# Reading substitutions in an antibody Fv against a pentapeptide repeat protein

The starting design is an antibody Fv, with VH and VL chains, that has no reliably predicted position on its target, a pentapeptide repeat-containing protein from Hyphomicrobiales.

Target: MNHRIQSRTHPTVNLRGAFIRHTDLSNADLRQADLSRVDASGAAFRNSDFQDALLSGTILRGADLTGARNLTAAQLAAAIIDEHTRLPNYIDRQTLTGKTGDTVGAGA

Starting design: VH: QVQLVQSGAEVKKPGSSVKVSCKASGYTFSFYLINWVRQAPGQGLEWMGRIILINGNTDYNGKFKGRVTITADKSTSTAYMELSSLRSEDTAVYYCARLEFQYGRIEYWGQGTLVTVSS VL: DIVMTQTPLSLPVTPGEPASISCRSSKSLLHDIGVNLLYWYLQKPGQSPQLLIYQASNRASGVPDRFSGSGSGTDFTLKISRVEAEDVGVYYCAQLLELPYTFGGGTKVEIK

The predicted pose of the binder on its target:
């Protein structure tokens, strides 16, 4: 890699609506990826890069986000996690609960 | 038009290895999964494993543990399946097939590669 | 592993007659979001498998409307309302809910 600033354009992965339950997507470049409404229950994203990825409605129940990079509390607030979702060390689960607990459901 | 074109038929001796190629075109190779499925003569379909092209990770059917290796070369849009320690019961047609994430379906299949293991 | 059981194993038909193939799974294939990850394939003689039905009931692109899929959970059916000569081959159900992906043993449809 040369010393110059790299291009700011990256191919974006579009997984919108995909079924990737229990899929191992560890060490993946997911920058700017559209993961909206993805079922990623039990999927692994260890050490994957989530910079500017879209997580609206993404199901992350039981998913492993250990070591995920550039993941923000705001991105996770748009997603669905549970007590089995493993988070990277820099995200405190308590900061998510009071702020996002009622994205609610519309019930039905 | 999505296409998966596989390498030609092979005749192998027991104990050797075979490596089947699957060249993809008509889509962005690195955004999908390639599955490998085999079919022994007169038999049904048997899933062998897959490669997740986004990160290169693999999953294998435990039935083949230690004998199957699935790889890919993103620069040529080609997936490979290598089966080692061949036995006569490994005689089969080997298919590559693309899994499309949005509906969780395998819709595009290669033409198949006959591997004959003769003693 | 999820076991997929197809019946019948052989189904001789007269062109123009209906056909029905059953597939039962050892575990529910109903995903949390309300879709069944059950698929039907046709393998015509000398050809690769082709997808007919995805997620139990949706026809793949280009599949004639004489093919329909139904069922949920563990019990699924593929129906052909009027069998044509081009429909001969072996039909397989498959599950893509969990690894290893598994197929039914096949149903050979042939003209009698």
């Amino acid at each position: 890699m040369n010393h110059r600033i790299q291009s700011r354009t990256h191919p974006t992965v579009n997984l919108r609506g995909a079924f990737i339950r229990h899929t191992d997507l560890s060490n993946a470049d997911l920058r700017q990826a559209d993961l909206s409404r993805v079922d990623a229950s039990g999927a692994a994203f260890r050490n994957s890069d989530f910079q500017d990825a879209l997580l609206s409605g993404t199901i992350l129940r039981g998913a492993d986000l250990t070591g995920a990079r550039n993941l923000t509390a705001a991105q996770l607030a748009a997603a669905i996690i549970d007590e089995h979702t493993r988070l990277p060390n820099y995200i405190d689960r308590q900061t998510l609960t009071g702020k996002t607990g009622d994205t609610v459901g519309a019930g039905a | 038009q999505v296409q998966l074109v596989q390498s030609g038929a092979e005749v192998k001796k027991p104990g050797s290895s075979v490596k089947v190629s699957c060249k993809a075109s008509g889509y962005t190779f690195s955004f999908y999964l390639i599955n490998w499925v085999r079919q022994a003569p007169g038999q049904g379909l048997e899933w062998m494993g897959r490669i997740i092209l986004i990160n290169g990770n693999t999953d294998y059917n435990g039935k083949f543990k230690g004998r199957v290796t699935i790889t890919a070369d993103k620069s040529t849009s080609t997936a490979y399946m290598e089966l080692s320690s061949l036995r006569s019961e490994d005689t089969a047609v080997y298919y590559c097939a693309r899994l499309e994430f949005q509906y969780g379906r395998i819709e595009y299949w290669g033409q198949g590669t006959l591997v004959t293991v003769s003693s | 592993d999820i076991v997929m059981t197809q019946t019948p194993l052989s189904l001789p038909v007269t062109p123009g007659e209906p056909a029905s193939i059953s597939c039962r799974s050892s575990k529910s294939l109903l995903h949390d979001i309300g879709v069944n990850l059950l698929y039907w394939y046709l393998q015509k003689p000398g050809q690769s498998p082709q997808l007919l039905i995805y997620q139990a009931s949706n026809r793949a692109s280009g599949v004639p409307d004489r093919f329909s899929g139904s069922g949920s959970g563990t019990d699924f059916t593929l129906k052909i309302s009027r069998v044509e000569a081009e429909d001969v081959g072996v039909y397989y159900c498959a599950q893509l809910l969990e690894l290893p992906y598994t197929f039914g043993g096949g149903t050979k449809v042939e003209i009698k």

All structures and outcomes here are computed predictions, not laboratory measurements. Numbering is sequential along each chain. Each variant is built on and compared with the parent, the best design so far.

## VH I52Y and VL I33V

Q: What comes of VH I52Y in CDR-H2 with VL I33V in CDR-L1?

A: The calculation disfavors the pair. Neither parent nor variant docks convincingly, so contacts cannot say why.

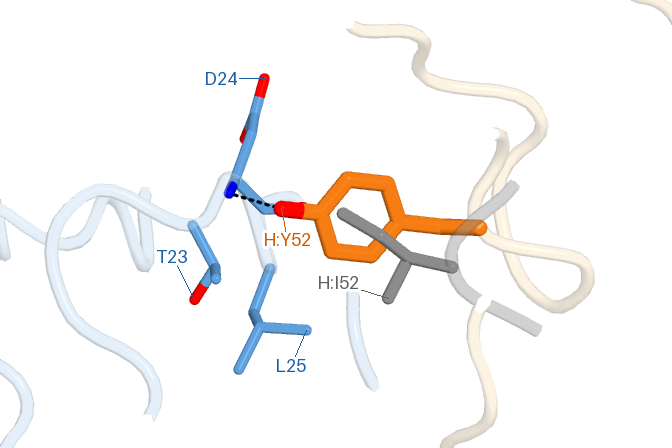
VH I52Y beside target T23, D24 and L25, with the old side chain gray, the new one orange and target residues blue. Only one of the repeated predictions is pictured each time, with dashes for its possible hydrogen bonds; the text counts only contacts that most of the models share.

## VH F101S, Q102L, G104M and VL H31Y

Q: How does CDR-H3 fare with VH F101S, Q102L and G104M, joined by VL H31Y in CDR-L1?

A: This variant is expected to be a weaker binder. Its placement remains uncertain, and no substitution can be singled out.

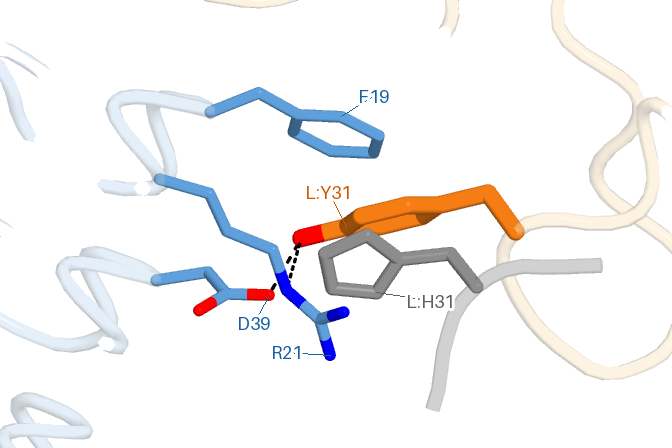
VL H31Y with target F19, R21 and D39.

## VL D32R

Q: What does reversing a CDR-L1 charge with VL D32R do?

A: It is predicted to destabilize the complex. There is still no dependable pose to explain this, and the starting design remains the parent.

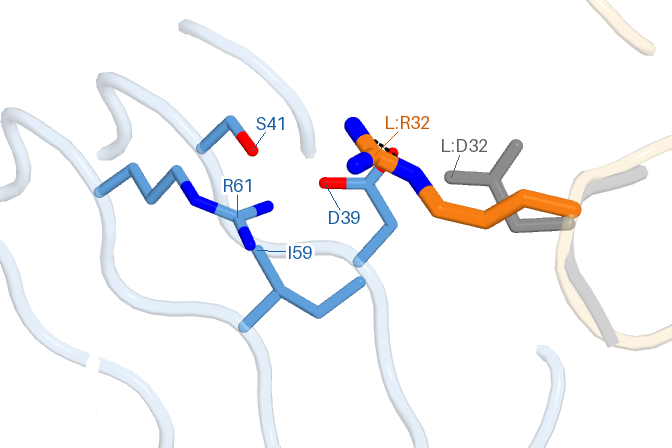
VL D32R near target D39, S41, I59 and R61, with the old binder laid onto the new pose.

## VH I54L and VL H31S

Q: What follows from VH I54L in CDR-H2 and VL H31S in CDR-L1?

A: The calculation favors them, and both carry forward. A credible pose emerges, with VH L54 against target L25 and A28, and VL S31 grazing target F19 and D39. Leucine's shape may suit that hydrophobic patch, or serine may make room, but the two effects cannot be separated.

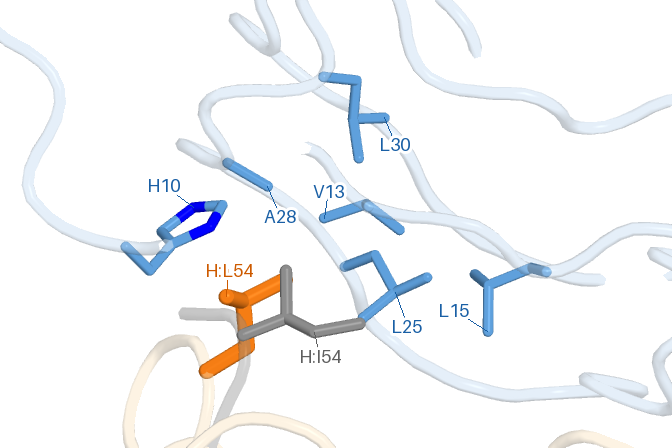
VH I54L among target H10, V13, L15, L25, A28 and L30.

## VH G104K and VL V35L

Q: What if two residues grow, through VH G104K in CDR-H3 and VL V35L in CDR-L1?

A: A much weaker binder is expected. In the parent, VL V35 rests on target F19 and VH G104 brushes it, whereas the variant has no settled pose. Crowding around that ring is a plausible cause.

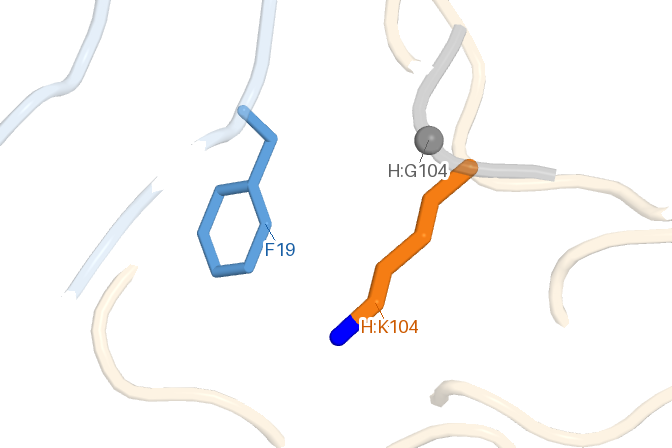
VH G104K beside target F19.

## VL I33K

Q: How does CDR-L1 take a positive charge, VL I33K?

A: The substitution is predicted to stabilize the complex and is kept. Isoleucine lay against target F19 and I59. Lysine keeps F19, trades I59 for D39, and hydrogen-bonds to the target backbone at G17 and R37. It probably succeeds by pairing a greasy stem with an amino tip suited to backbone carbonyls.

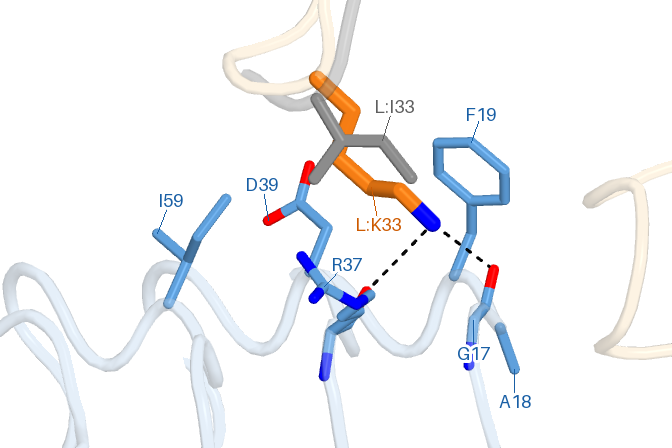
VL I33K with target G17, F19, R37, D39 and I59.

## VH F101Y and Q102D

Q: What happens when CDR-H3 becomes more polar through VH F101Y and Q102D?

A: The pair is disfavored by the calculation. VH Y101 retains phenylalanine's contacts with target L15 and I20 and its backbone bond to F19, but loses T23. VH D102 gives up glutamine's light touch on target R16 through F19. Either loss could matter.

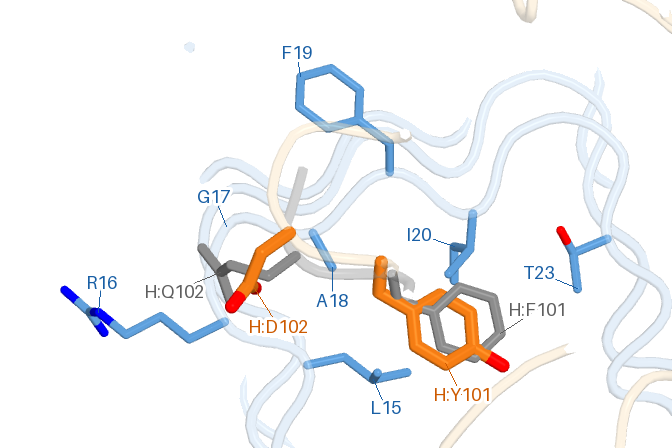
VH F101Y and Q102D along target L15 to I20 and T23.

## VL E98D

Q: Does shortening a CDR-L3 acid by one carbon, VL E98D, matter?

A: Yes: the variant is expected to be a stronger binder and becomes the parent. Glutamate only skimmed target H22, while aspartate hydrogen-bonds to it and forms a salt bridge with target R21. The charge is unchanged, so better placement of the carboxylate is the likely reason.

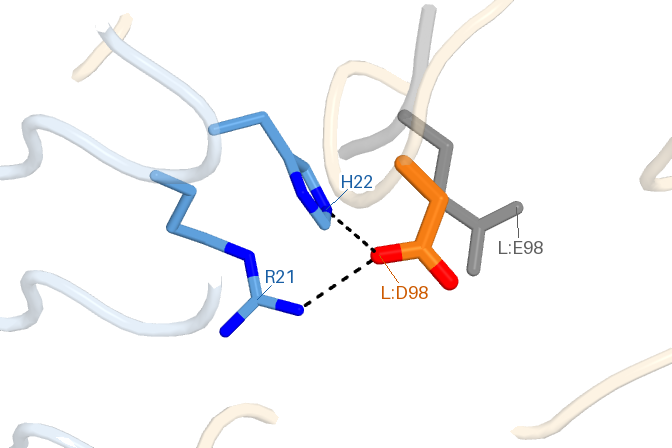
VL E98D with target R21 and H22.

## VL S31R

Q: What does a long, positive side chain do in CDR-L1, with VL S31R?

A: It is predicted to destabilize the complex severely. Serine lightly touched target F19 and D39. Arginine gains a salt bridge to target D39 and a hydrogen bond to S41, but presses on R21 and brings its charge near both R21 and R61. VL K33 also loses target D39, and VL L99 loses H22. Repulsion and displaced neighbors seem to outweigh the new bonds.

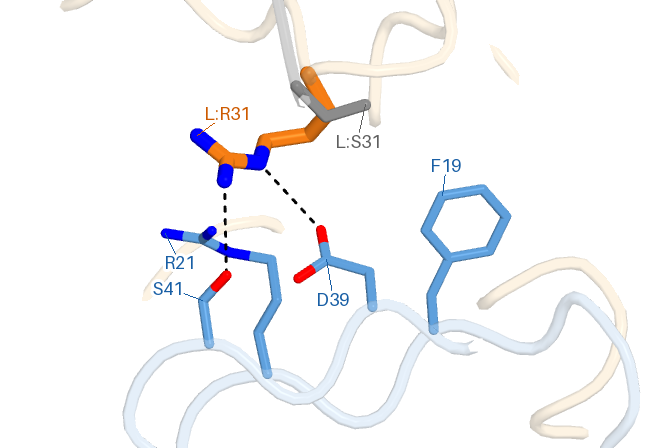
VL S31R among target F19, R21, D39 and S41.

## VH F29Y, G104P and VL S31W, D98N

Q: How do VH F29Y in CDR-H1 and G104P fare with VL S31W and D98N?

A: The calculation strongly disfavors them. VH residue 29 moves from target P11 to V13 and N14, VH P104 still grazes F19, and VL W31 lies on F19 and bonds to D39. However, neutral VL N98 loses target R21 and H22, and VL D32 leaves I59 and R61 for R21, close to the similarly charged D39. Losing the VL 98 acid may contribute, though it is not tested alone.

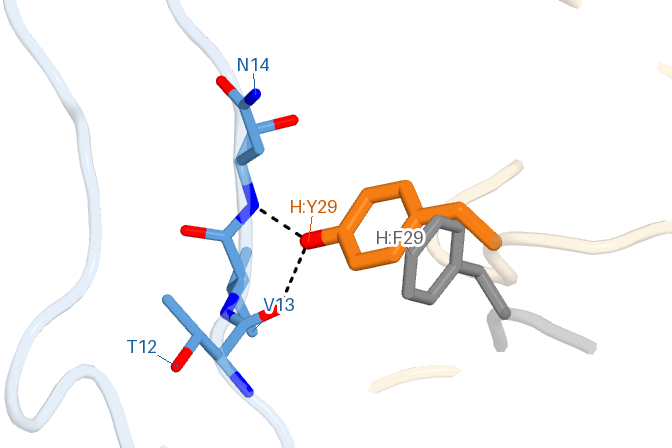
VH F29Y near target T12, V13 and N14, with the old binder laid onto the new pose.

## VH L53G, Q102K and VL L97Y, Y101P

Q: What about VH L53G in CDR-H2 and Q102K, with VL L97Y and Y101P in CDR-L3?

A: Together they are predicted to stabilize the complex, and all carry forward. VL Y97 keeps leucine's packing and backbone bond with target R21 and adds a side-chain hydrogen bond to it. VH K102 stays at the fringe, near target G17 to F19. VH 53 and VL 101 make no lasting contact before or after, though glycine and proline could reshape their loops. VH F31 shifts from target L15 to P11, and VH L54 gains V13. Credit belongs to the set.

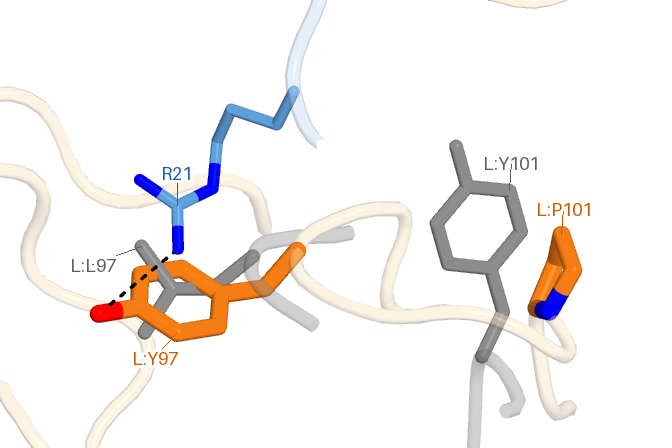
VL L97Y and Y101P with target R21.

## VH I52V, L54Q, N57S and F101Q

Q: What results from VH I52V, L54Q and N57S in CDR-H2, plus F101Q?

A: The variant is expected to bind far more weakly, and its pose becomes unreliable. In the parent, VH I52 touches target T23 and D24, VH L54 touches H10 and V13, VH N57 hydrogen-bonds to D24, and VH F101 covers L15, I20 and T23. Making all of these smaller or more polar probably removes too much support.

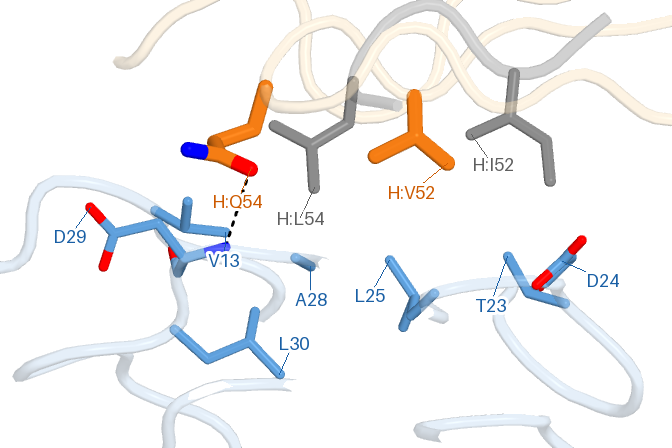
VH L54Q and I52V with target V13, T23 to L25 and A28 to L30.

## VH R50K

Q: How does swapping one base for another in CDR-H2, VH R50K, turn out?

A: Predicted stability is about the same, so the parent stays. Arginine skirts target R21 to T23, whereas lysine bonds to the H22 backbone. Perhaps offsetting this, VH I52 slides from target T23 and D24 to L25, and VL Y97 loses its side-chain bond to R21.

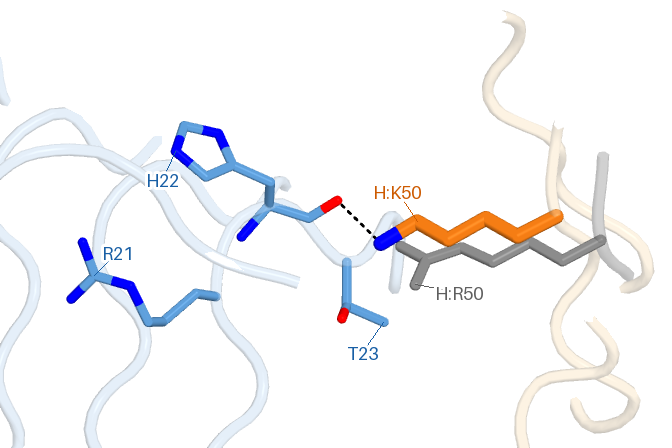
VH R50K beside target R21, H22 and T23.

## VH I52H, N57Y and VL Q55L, D98H

Q: What is the effect of VH I52H and N57Y with VL Q55L in CDR-L2 and D98H?

A: They are heavily disfavored by the calculation, which can no longer place the Fv with assurance. Rings replace the VH residues at target T23 and D24 and the VL acid paired with R21, while VL Q55 had only brushed F19. Bulk and lost polar bonds are both plausible causes.

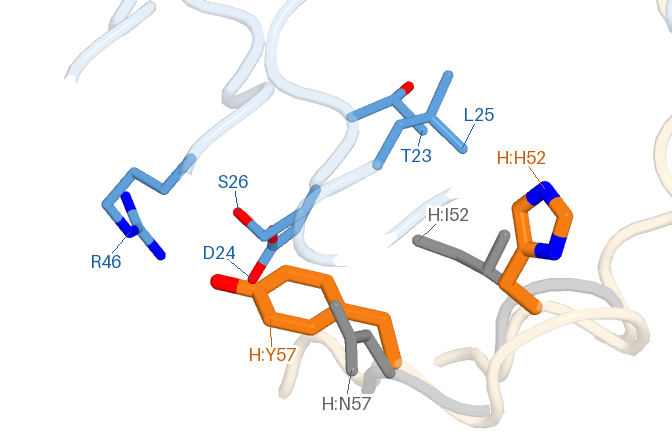
VH N57Y and I52H near target T23 to S26 and R46, with the variant laid onto the parent's pose.

## VH R50N

Q: What if VH R50N removes that position's charge?

A: Expected binding is essentially unchanged, and the parent is retained. Asparagine gives up arginine's slight contact with target R21 to T23, and VH I52 and VL Y97 change just as they did with lysine. Neither the charge at VH 50 nor the tyrosine's side-chain bond appears essential.

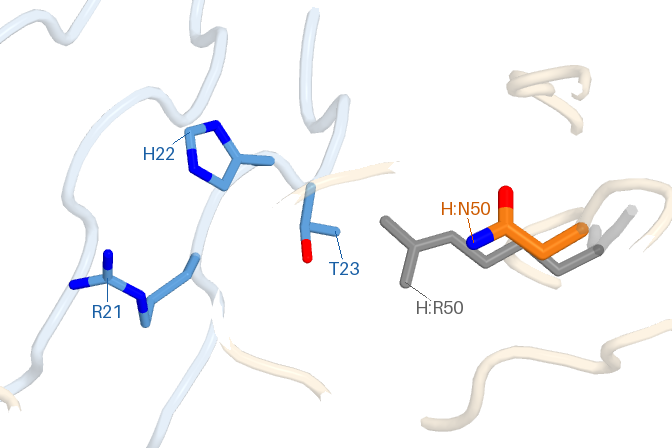
VH R50N with target R21, H22 and T23.

## VH I52T

Q: How does a smaller, polar residue fare in CDR-H2, with VH I52T?

A: The calculation has no real preference, so isoleucine stays. Its snug fit on target T23 and D24 becomes a glancing contact with T23 to L25. VH N57 loses its bond to the target D24 backbone, and VL Y97 its side-chain bond to R21. The contacts do not explain why this costs so little.

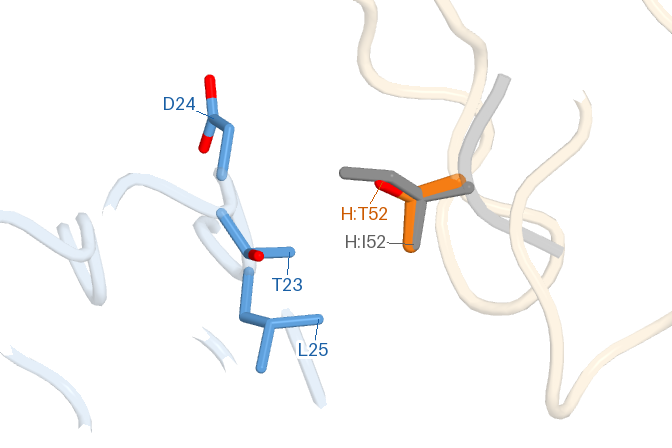
VH I52T beside target T23, D24 and L25.

## VH N55D, Y103V, G104M and VL D98T

Q: What comes of VH N55D in CDR-H2, Y103V and G104M in CDR-H3, and VL D98T?

A: Marked destabilization is predicted, and no trustworthy pose remains. VH N55 had bonded to the target backbone at D24 and S26, and aspartate lacks its donor group. Threonine removes the charge that paired VL 98 with target R21, while VH 103 and 104 had only bordered F19. Any of these changes may contribute.

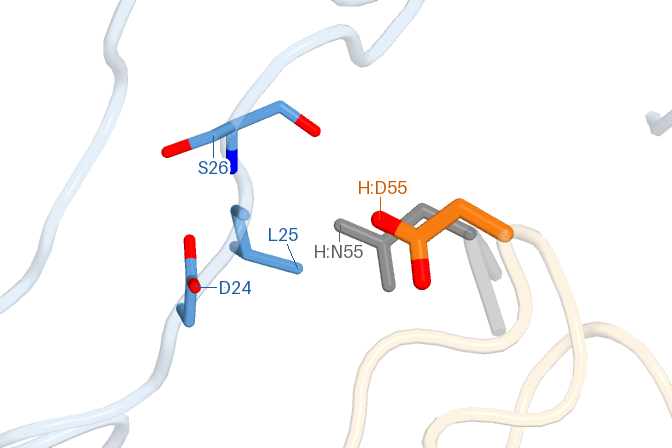
VH N55D near target D24, L25 and S26, with the variant laid onto the parent's pose.

## VH F101I, Y103E and VL S31D, V35I

Q: How do VH F101I and Y103E combine with VL S31D and V35I?

A: A weaker binder is expected. VH I101 keeps target I20 and the F19 backbone bond but loses L15 and T23. VH 103 and VL 35 touch target F19 much as before, though VL K33 loses it. VL D31 places an acid beside target D39. Thinner packing and repulsion may outweigh new bonds from VH K102 to target N14.

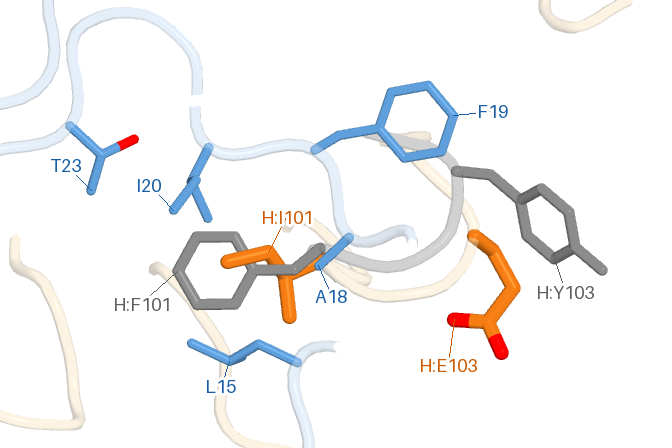
VH F101I and Y103E with target L15, A18, F19, I20 and T23.

## What the target wants

The best design carries VH L53G, I54L and Q102K with VL H31S, I33K, L97Y, E98D and Y101P. Its interface is confidently modelled, and it is expected to bind much more strongly than the start.

Final design: VH: QVQLVQSGAEVKKPGSSVKVSCKASGYTFSFYLINWVRQAPGQGLEWMGRIIGLNGNTDYNGKFKGRVTITADKSTSTAYMELSSLRSEDTAVYYCARLEFKYGRIEYWGQGTLVTVSS VL: DIVMTQTPLSLPVTPGEPASISCRSSKSLLSDKGVNLLYWYLQKPGQSPQLLIYQASNRASGVPDRFSGSGSGTDFTLKISRVEAEDVGVYYCAQLYDLPPTFGGGTKVEIK

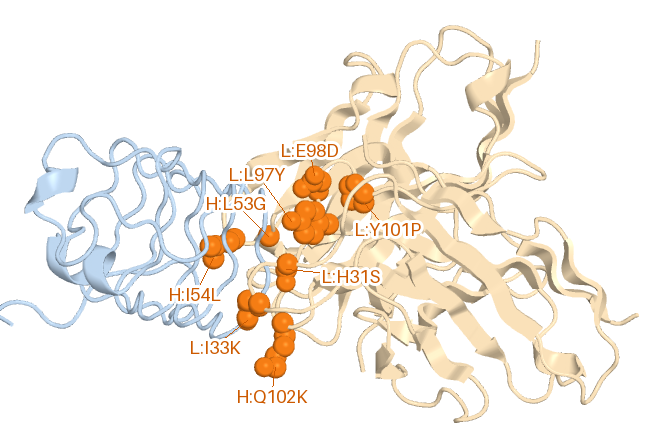
The final complex, with the target pale blue, the binder pale orange and side chains that differ from the start as orange spheres.

The predictions favor hydrophobic cover for the target's loops. VH F31 and L54 rest on target H10, P11 and V13, and VH F101 spans L15, I20 and T23 while bonding to the F19 backbone. VL K33, V35 and L37 surround target F19, and VL Y97 and L99 lie on R21 and H22.

They also favor well-placed polar groups. The clearest evidence is for lysine at VL 33, reaching the target backbone at G17 and R37, and aspartate at VL 98, engaging R21 and H22. VL D32 pairs with target R61, and the amides of VH N55 and N57 hold target D24 and S26. VH 50 tolerates lysine or asparagine, and VH 52 tolerates threonine.

The predictions argue against arginine at VL 31 or 32, and a small neutral residue looks safest at VL 31, near target R21 and D39. Replacing VH F101, VH G104 or VL D98 is also best avoided, although that evidence comes from combined substitutions.